# Nanobody substitutions at a mixed polar and nonpolar site on a HigA antidote

A site that mixes oily and charged side chains poses a chemical problem: a binder must displace water from the nonpolar surface without stranding the polar groups beside it. The largely helical site considered here, on an addiction module HigA family antidote from *Duganella*, sets aromatic and aliphatic residues among acidic and basic ones. The binder is a nanobody of 119 residues.

Target sequence, possibly a single domain of the protein: MIEDKMRPIHPGEILREDFMVPLKMKPAAFATVLDLPLPVLSDVLNEKRSISAEIAAHIVRHFGGHVDFWLRLQKSYDDKTASLKPGQPGPARPAASS

Starting nanobody: EVQLVESGGGLVQPGGSLRLSCAASGRTFDIYLMGWFRQAPGQEREFVALIFWRTGTTDYSDSAKGRFTISRDNAKNTVYLQMNSLKPEDTGVYFCAAGGYTSNGGYYWGQGTQVTVSS

Predicted structure:
């Protein structure tokens, strides 16, 4: 990775790489742990849905931390991807960079 | 159990710099993030900076942005806080914190290191 801090990082990537992969959890098990509907969580993990305050609260309830942290991560991603000319693929979902 | 040991605090004049270190030991595979909080006398502990362990993603409080940089050394299980352009308002005890997968929503905490910026 040449300049990691230059690329946008969606909160879904953090959930996959800092939580699911090390814990060896599949999306369904992770959804149960977080008490979230699987379709909602899967959309965040696939970077098709923004992390909301409500979703962040479920993460914080289980793992700790602060809701505002997750919201700042999402805002940073949104700001960086808005400055990149997006080929936004779908309505109602945030574009994923991949 | 995770143990955190801070170092690098001290007395510095306004505009000066300090580098804090925090070494983690014990069940370090439980750590998913590390960070720094600070507490001035009579105040609640406030967030300063954090870093996610695997992705290296960082976040800063408004007061830290542009002046402080958090970084990590994976091989040493150590996180650093480079503090530049220090102000009297930065005075306080700086605590290393670690979020663990199994800490049930809490943080592991170090003992703290005193940072004093005298005007």
């Amino acid at each position: 990775m040449i300049e990691d801090k230059m690329r946008p990082i969606h909160p879904g990537e953090i959930l996959r790489e800092d939580f699911m992969v090390p814990l060896k959890m599949k999306p369904a098990a992770f959804a149960t742990v977080l008490d979230l509907p699987l379709p909602v969580l899967s959309d965040v993990l696939n970077e098709k849905r923004s992390i909301s305050a409500e979703i962040a609260a479920h993460i914080v309830r289980h793992f700790g931390g602060h809701v505002d942290f997750w919201l700042r991560l999402q805002k940073s991603y949104d700001d960086k991807t808005a400055s990149l000319k997006p080929g936004q693929p779908g309505p109602a979902r945030p574009a994923a960079s991949s | 159990e995770v143990q955190l040991v801070e170092s690098g605090g001290g007395l510095v004049q306004p505009g000066g710099s300090l580098r804090l270190s925090c070494a983690a030991s014990g069940r370090t595979f439980d750590i998913y993030l590390m960070g720094w909080f600070r507490q001035a006398p009579g105040q609640e502990r406030e967030f300063v900076a954090l870093i996610f362990w695997r992705t290296g993603t960082t976040d800063y409080s408004d007061s830290a942005k542009g002046r402080f940089t958090i970084s990590r050394d994976n091989a040493k299980n150590t996180v650093y806080l480079q503090m530049n352009s220090l102000k009297p308002e930065d005075t306080g005890v700086y605590f290393c914190a670690a979020g663990g997968y199994t800490s049930n929503g809490g943080y592991y905490w170090g003992q703290g290191t005193q940072v004093t910026v005298s005007s």

All structures and binding effects are computed by a model, and none is measured. Residues are numbered sequentially along each chain, not by an antibody scheme. Each candidate is made from and compared with the parent sequence, meaning the best design up to that point.

## 1. F52Q

The binder's Phe52, in CDR2, lies against Ile14, Asp18, Phe19, Trp70 and Leu73 of the target. Glutamine here is predicted to be strongly deleterious, and the parent sequence stands. The model cannot place this candidate reliably, but a polar amide is probably a poor match for so hydrophobic a patch.

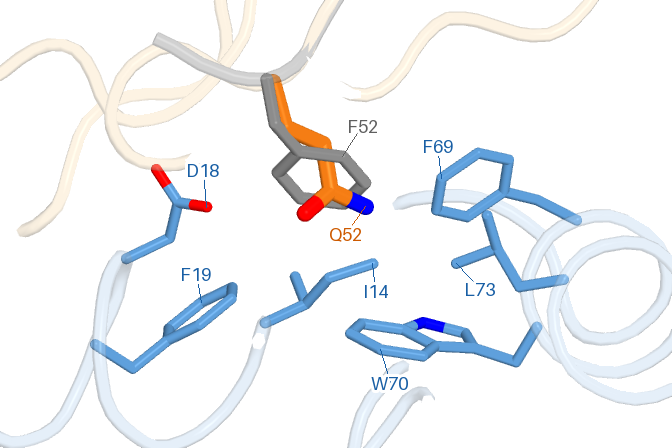
F52Q overlaid on the parent's pose near target Ile14, Phe19, Trp70 and Leu73, with the old side chain gray, the new one orange and target residues blue. Throughout, dashed lines are the polar contacts of just the one model drawn; only those that persist from model to model count as bonds in the text.

## 2. F52N

Asparagine, a shorter amide, replaces the same ring on the target's Ile14, Phe19, Trp70 and Leu73. The candidate is predicted to bind far worse and is discarded. Its binding mode is again uncertain; asparagine would presumably leave even more of the patch uncovered.

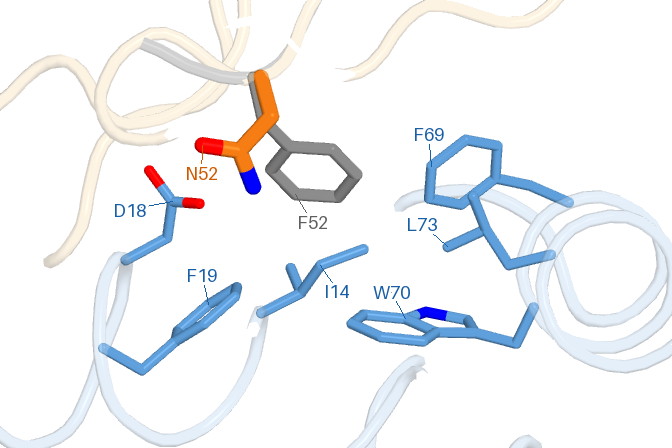
F52N overlaid on the parent's pose near target Ile14, Phe19, Trp70 and Leu73.

## 3. G99L

Gly99, in the binder's CDR3, has no consistent contact with the target. Leucine is expected to help greatly, and G99L enters the parent sequence. The new side chain grazes the target's Phe63, Gly64 and Gly65. It may fill space beside these glycines or restrain CDR3, although such light contact does not fully explain the gain.

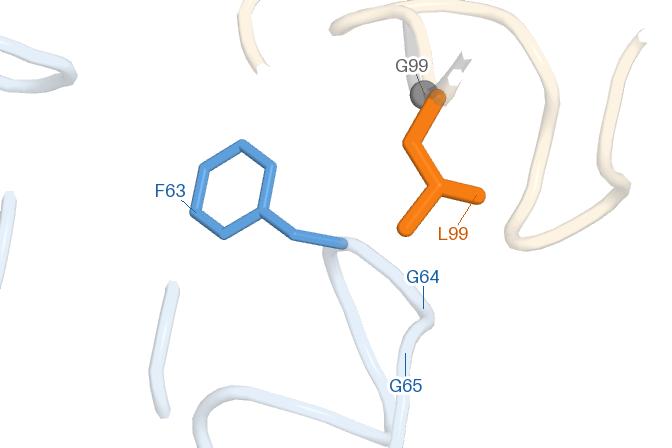
G99L beside target Phe63, Gly64 and Gly65.

## 4. Y101K

The binder's Tyr101, also in CDR3, hydrogen-bonds to the backbone of target Asp18 and rests against that residue, Phe19, Pro22 and Leu23. With lysine, the candidate is predicted to bind much worse and is dropped. No dependable complex emerges. A flexible, charged chain probably cannot replace a broad ring among these mostly nonpolar neighbours.

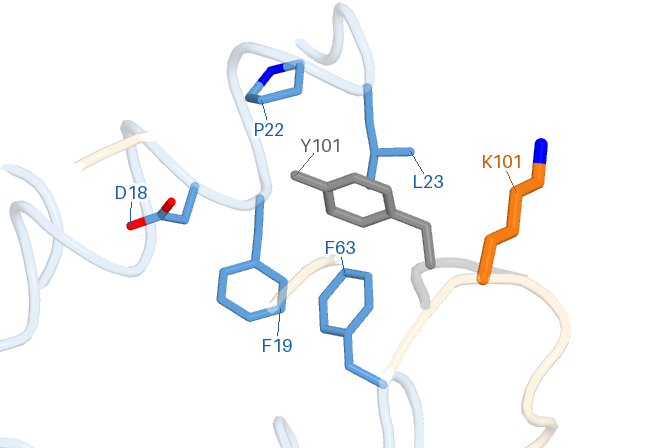
Y101K with target Asp18, Phe19, Pro22, Leu23 and Phe63.

## 5. D59V

Asp59, in the binder's CDR2, forms a salt bridge with target Arg72. Valine is predicted to be beneficial and joins G99L in the parent sequence. It contacts both Arg72 and Leu73 of the target, while the binder's framework Asp62 takes over the salt bridge. The design thus appears to gain nonpolar contact without leaving the arginine unpaired.

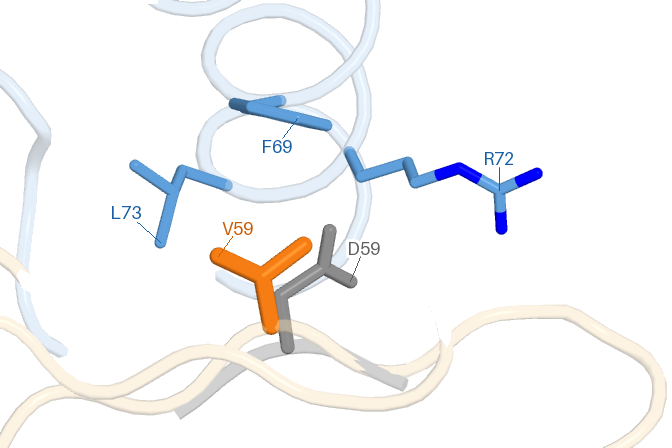
D59V with target Phe69, Arg72 and Leu73.

## 6. Y32G

In CDR1, the binder's Tyr32 leans on target Phe19 and Phe63 and hydrogen-bonds to the Phe63 backbone. Reducing it to glycine is expected to hurt severely, so tyrosine stays.

Gly32 makes a backbone-to-backbone hydrogen bond with target Asp18, while the binder's Tyr101 loses its own bond to that residue. The binder's Arg54 gains a bond to the target's Glu17 backbone, and its Tyr107 reaches target Gly65. These additions apparently cannot compensate for the missing ring.

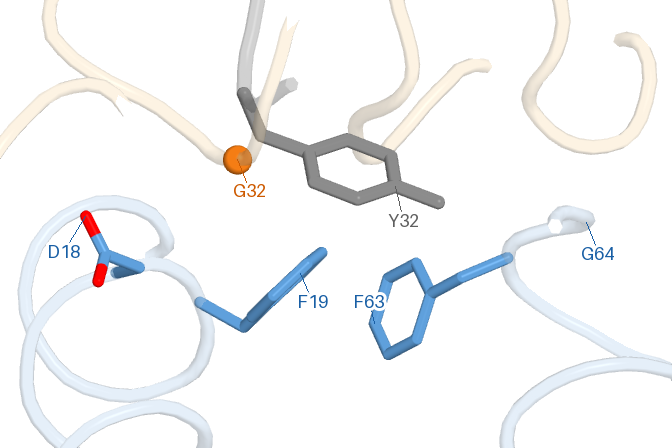
Y32G with target Asp18, Phe19, Phe63 and Gly64.

## 7. F29D

Phe29, another binder CDR1 residue, has no lasting contact with the target. Aspartate is predicted to be neutral and is not adopted. It too stays clear of the target, which probably explains why so large a chemical change matters so little.

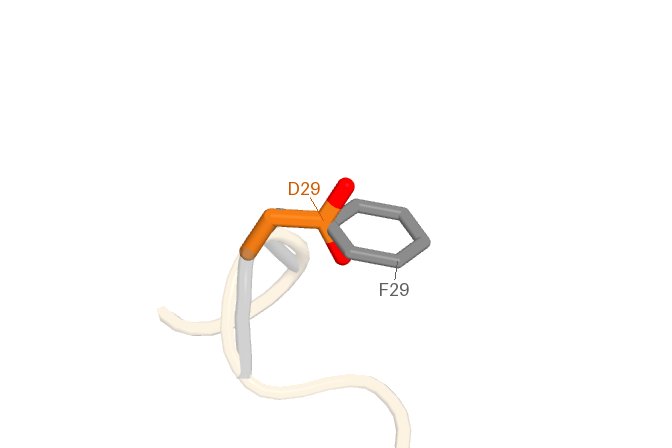
F29D, with no target residue close enough to be drawn.

## 8. F52L

Leucine offers an aliphatic replacement for the binder ring that covers target Ile14, Asp18, Phe19, Trp70 and Leu73. A strongly deleterious effect is predicted, and Phe52 remains. As with the amides, the model finds no trustworthy arrangement. Hydrophobicity alone therefore seems insufficient, and the size and flat face of phenylalanine probably matter too.

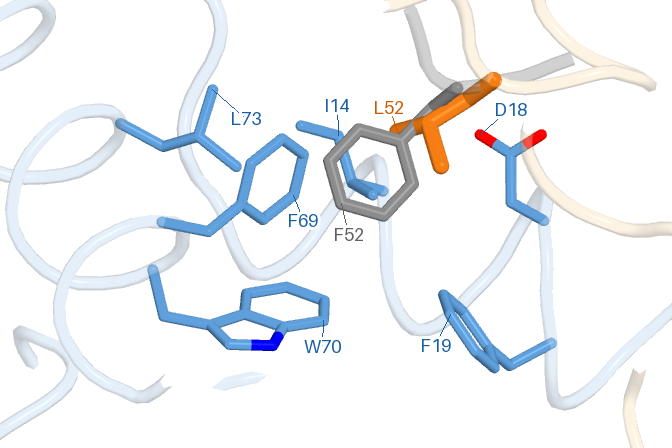
F52L overlaid on the parent's pose near target Ile14, Phe19, Trp70 and Leu73.

## 9. G56A

The binder's Gly56, in CDR2, only brushes target Met6. Alanine is expected to make no appreciable difference, and the parent sequence keeps glycine. Contact with Met6 remains marginal, suggesting that the added methyl group has little to bury or collide with.

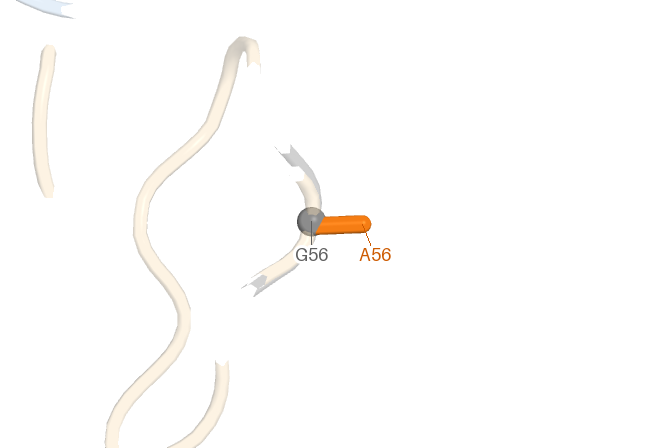
G56A, with no target residue near enough to be shown.

## 10. L50Q

Leu50, in the binder's CDR2, sits against target Phe69. The glutamine candidate is predicted to bind far worse and is set aside. Gln50 still reaches Phe69, but the binder's framework Phe47 loses contact with target Arg72. Burying an amide against the ring probably costs hydration without supplying a hydrogen-bond partner.

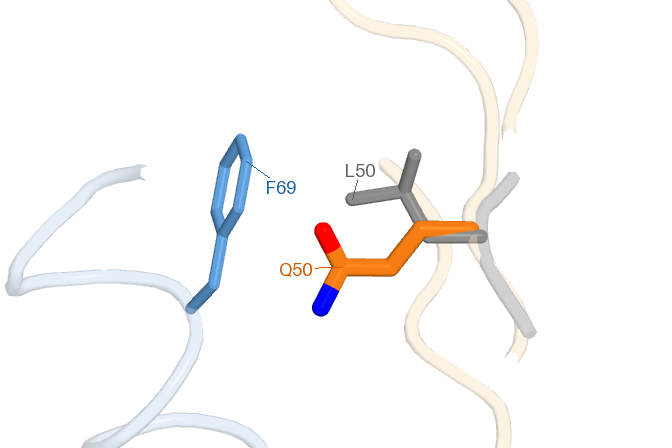
L50Q beside target Phe69.

## 11. Y32I

Isoleucine replaces the binder tyrosine that touches target Phe19 and Phe63 and bonds to the Phe63 backbone. This substitution is expected to hurt and is not kept. Ile32 retains both phenylalanine contacts but cannot make the hydrogen bond. The binder's Phe47 also parts from target Arg72, and its Tyr101 from target Phe19. The milder penalty than with glycine suggests that nonpolar bulk does part of the tyrosine's work.

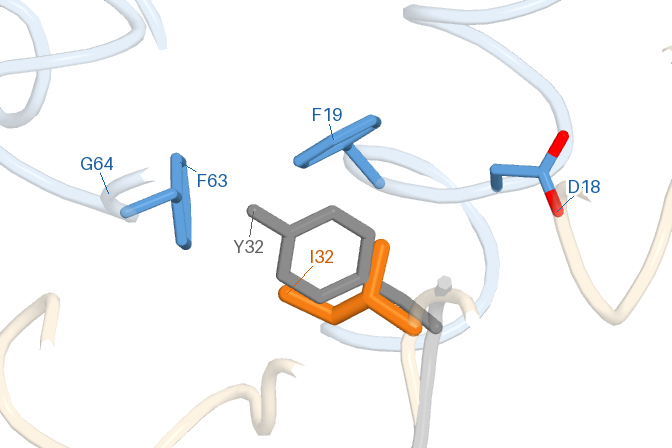
Y32I with target Asp18, Phe19, Phe63 and Gly64.

## 12. L99F

In the current parent sequence, the binder's Leu99 rests on target Gly64. Phenylalanine is predicted to bind worse there, so leucine is retained. The ring contacts target Gly65 instead, perhaps because it is too large or rigid to settle where leucine does.

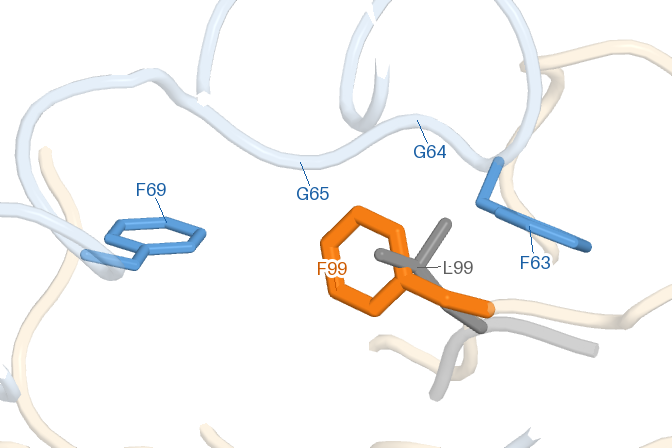
L99F with target Phe63, Gly64, Gly65 and Phe69.

## 13. L99K

Lysine now replaces the binder leucine lying on target Gly64. The substitution is predicted to be highly deleterious and is abandoned. Lys99 touches both Gly64 and Gly65 of the target, while the binder's Tyr101 exchanges contact with target Pro22 for Phe63. The charge finds no salt bridge, and the series suggests a preference for a medium-sized nonpolar side chain.

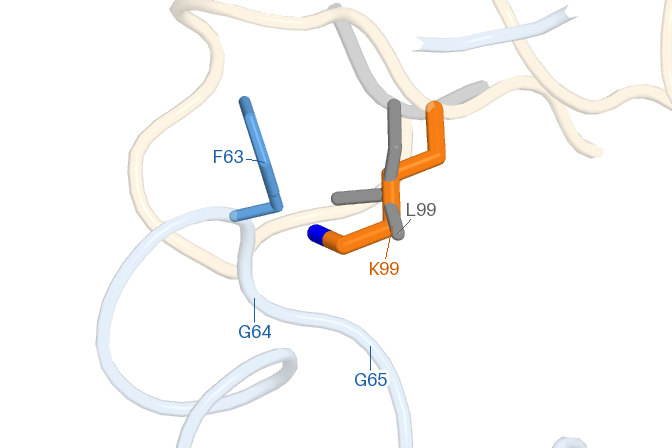
L99K with target Phe63, Gly64 and Gly65.

## 14. G105W

Gly105, in the binder's CDR3, skims target His62, Phe63 and Gly64. Tryptophan is expected to hurt considerably, leaving the parent sequence unchanged.

The indole meets target Leu23 and Phe63, but the binder's Tyr32 loses both its contact and its hydrogen bond with Phe63, touching target Asp18 instead. The binder's Thr55 leaves target Glu17, its Arg54 bonds to the Glu17 backbone, and its Phe37 meets target Phe69. The bulky ring seems to gain its place by disrupting a better arrangement.

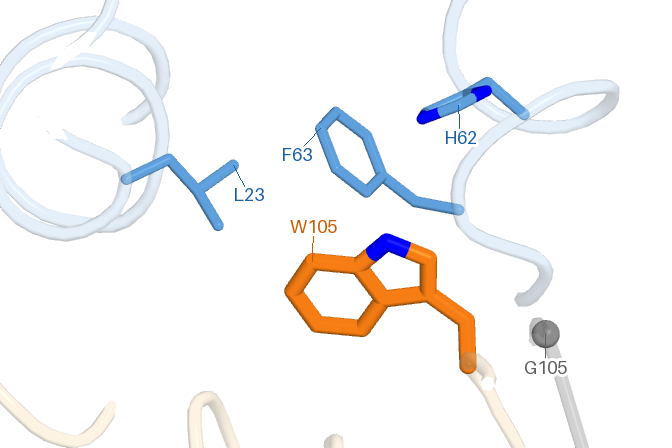
G105W with target Leu23, His62 and Phe63, the old binder overlaid on the new pose.

## 15. Y101I

The binder's Tyr101 here bonds to the target's Asp18 backbone and contacts Phe19, Pro22 and Leu23. With isoleucine, the candidate is predicted to bind much worse and goes no further.

Ile101 keeps Pro22 and Leu23 but loses Phe19 and the hydrogen bond. In the binder's CDR2, the Trp53 backbone bonds to target Asp18, Arg54 meets target Glu17, and Thr55 meets target Ile14. These gains apparently do not make up for the tyrosine's reach and hydroxyl group.

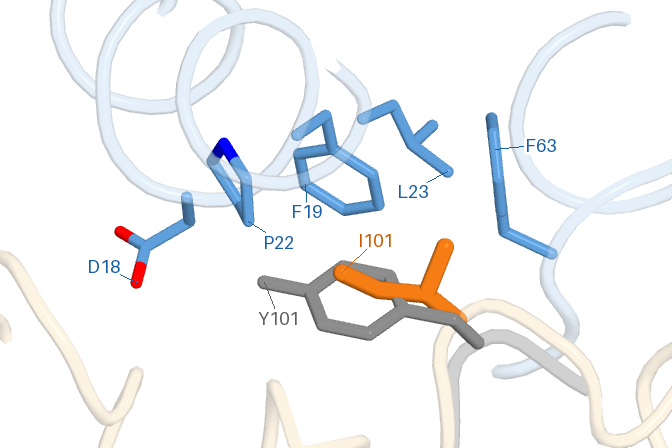
Y101I with target Asp18, Phe19, Pro22, Leu23 and Phe63.

## 16. W53R

Trp53, in the binder's CDR2, makes only glancing contact with target Asp18. Arginine is expected to help, and W53R is added to the parent sequence.

Arg53 is similarly peripheral, but the binder's neighbouring Arg54 gains contact with target Glu17 and a hydrogen bond to its backbone. That bond also appears with Y32G and G105W, so it does not guarantee a gain. Positive charge near the acidic Glu17 and Asp18 may contribute, although no salt bridge appears.

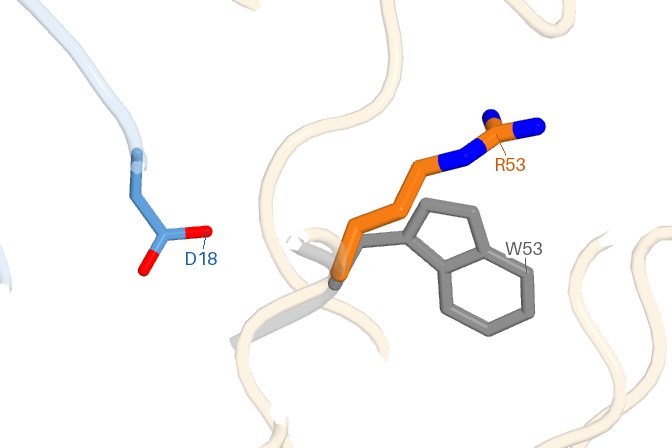
W53R beside target Asp18.

## 17. Y101N

Asparagine replaces the binder tyrosine that bonds to the target's Asp18 backbone and lies across Asp18, Phe19, Pro22 and Leu23. The predicted effect is severely deleterious, and Tyr101 is kept. Asn101 reaches only Leu23, and the binder's Arg54 loses its bond to the target's Glu17 backbone. Like lysine and isoleucine, asparagine seems unable to combine broad nonpolar coverage with a well-placed hydrogen bond.

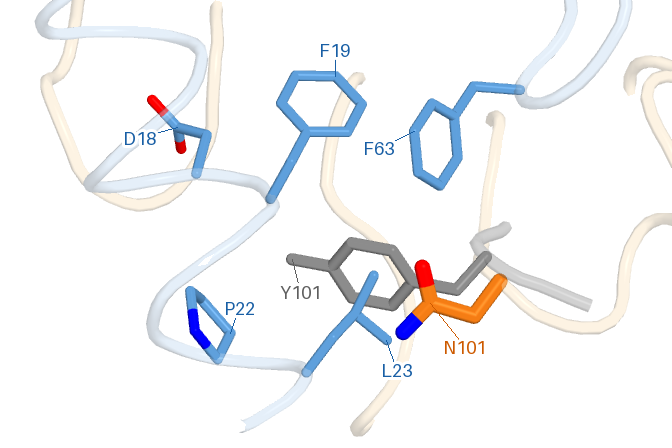
Y101N with target Asp18, Phe19, Pro22, Leu23 and Phe63.

## 18. R54E

The binder's Arg54 lies along target Glu17, Asp18 and Pro22, bonding to the Glu17 backbone and, through its own backbone, to Asp18. Reversing its charge is expected to hurt greatly, so arginine stays. The model yields no reliable complex, but repulsion from the target's acidic pair is a plausible cause.

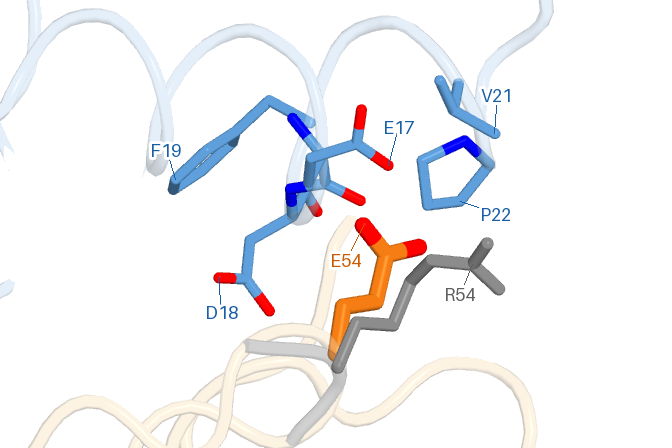
R54E overlaid on the parent's pose near target Glu17, Asp18, Phe19, Val21 and Pro22.

## The resulting design

The best design overall carries W53R/D59V/G99L. It is predicted to bind far better than the starting nanobody, and its interface is modelled with confidence.

Final sequence: EVQLVESGGGLVQPGGSLRLSCAASGRTFDIYLMGWFRQAPGQEREFVALIFRRTGTTVYSDSAKGRFTISRDNAKNTVYLQMNSLKPEDTGVYFCAALGYTSNGGYYWGQGTQVTVSS

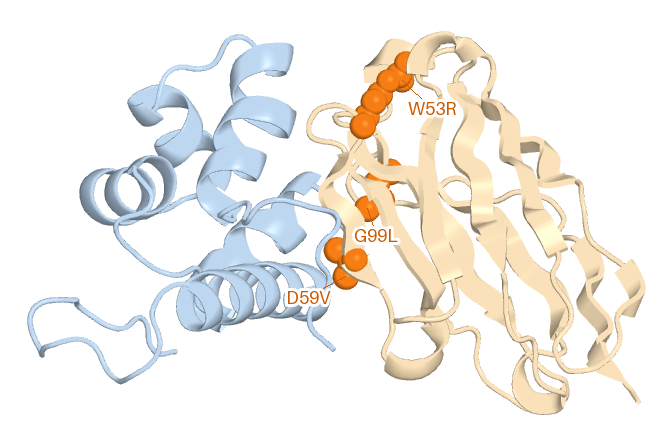
The whole final complex, with the target pale blue, the binder pale orange and side chains that differ from the start as orange spheres.

## What the target asks of a binder

The predictions favor an aromatic core in the binder. Phe52 covers the target's Ile14, Phe19, Trp70 and Leu73, while Tyr32 and Tyr101 combine ring contacts with hydrogen bonds to the target backbone at Phe63 and Asp18, respectively. Around this core, they favor aliphatic binder residues: Leu50 on target Phe69, Val59 on target Arg72 and Leu73, and Leu99 on target Gly64.

Charge is favored where the target complements it. The binder's Arg53 and Arg54 lie near the acidic Glu17 and Asp18, with binder Thr55 also bonding to Asp18, and the binder's Asp62 pairs with target Arg72. Binder positions 29 and 56 appear indifferent to the substitutions tried.

The modelled outcomes argue against non-aromatic replacements at binder positions 32, 52 and 101, an amide at 50, a ring or positive charge at 99, an acid at 54, and a bulky residue at 105. The gains come instead from positions bordering the aromatic core, with the core itself left intact.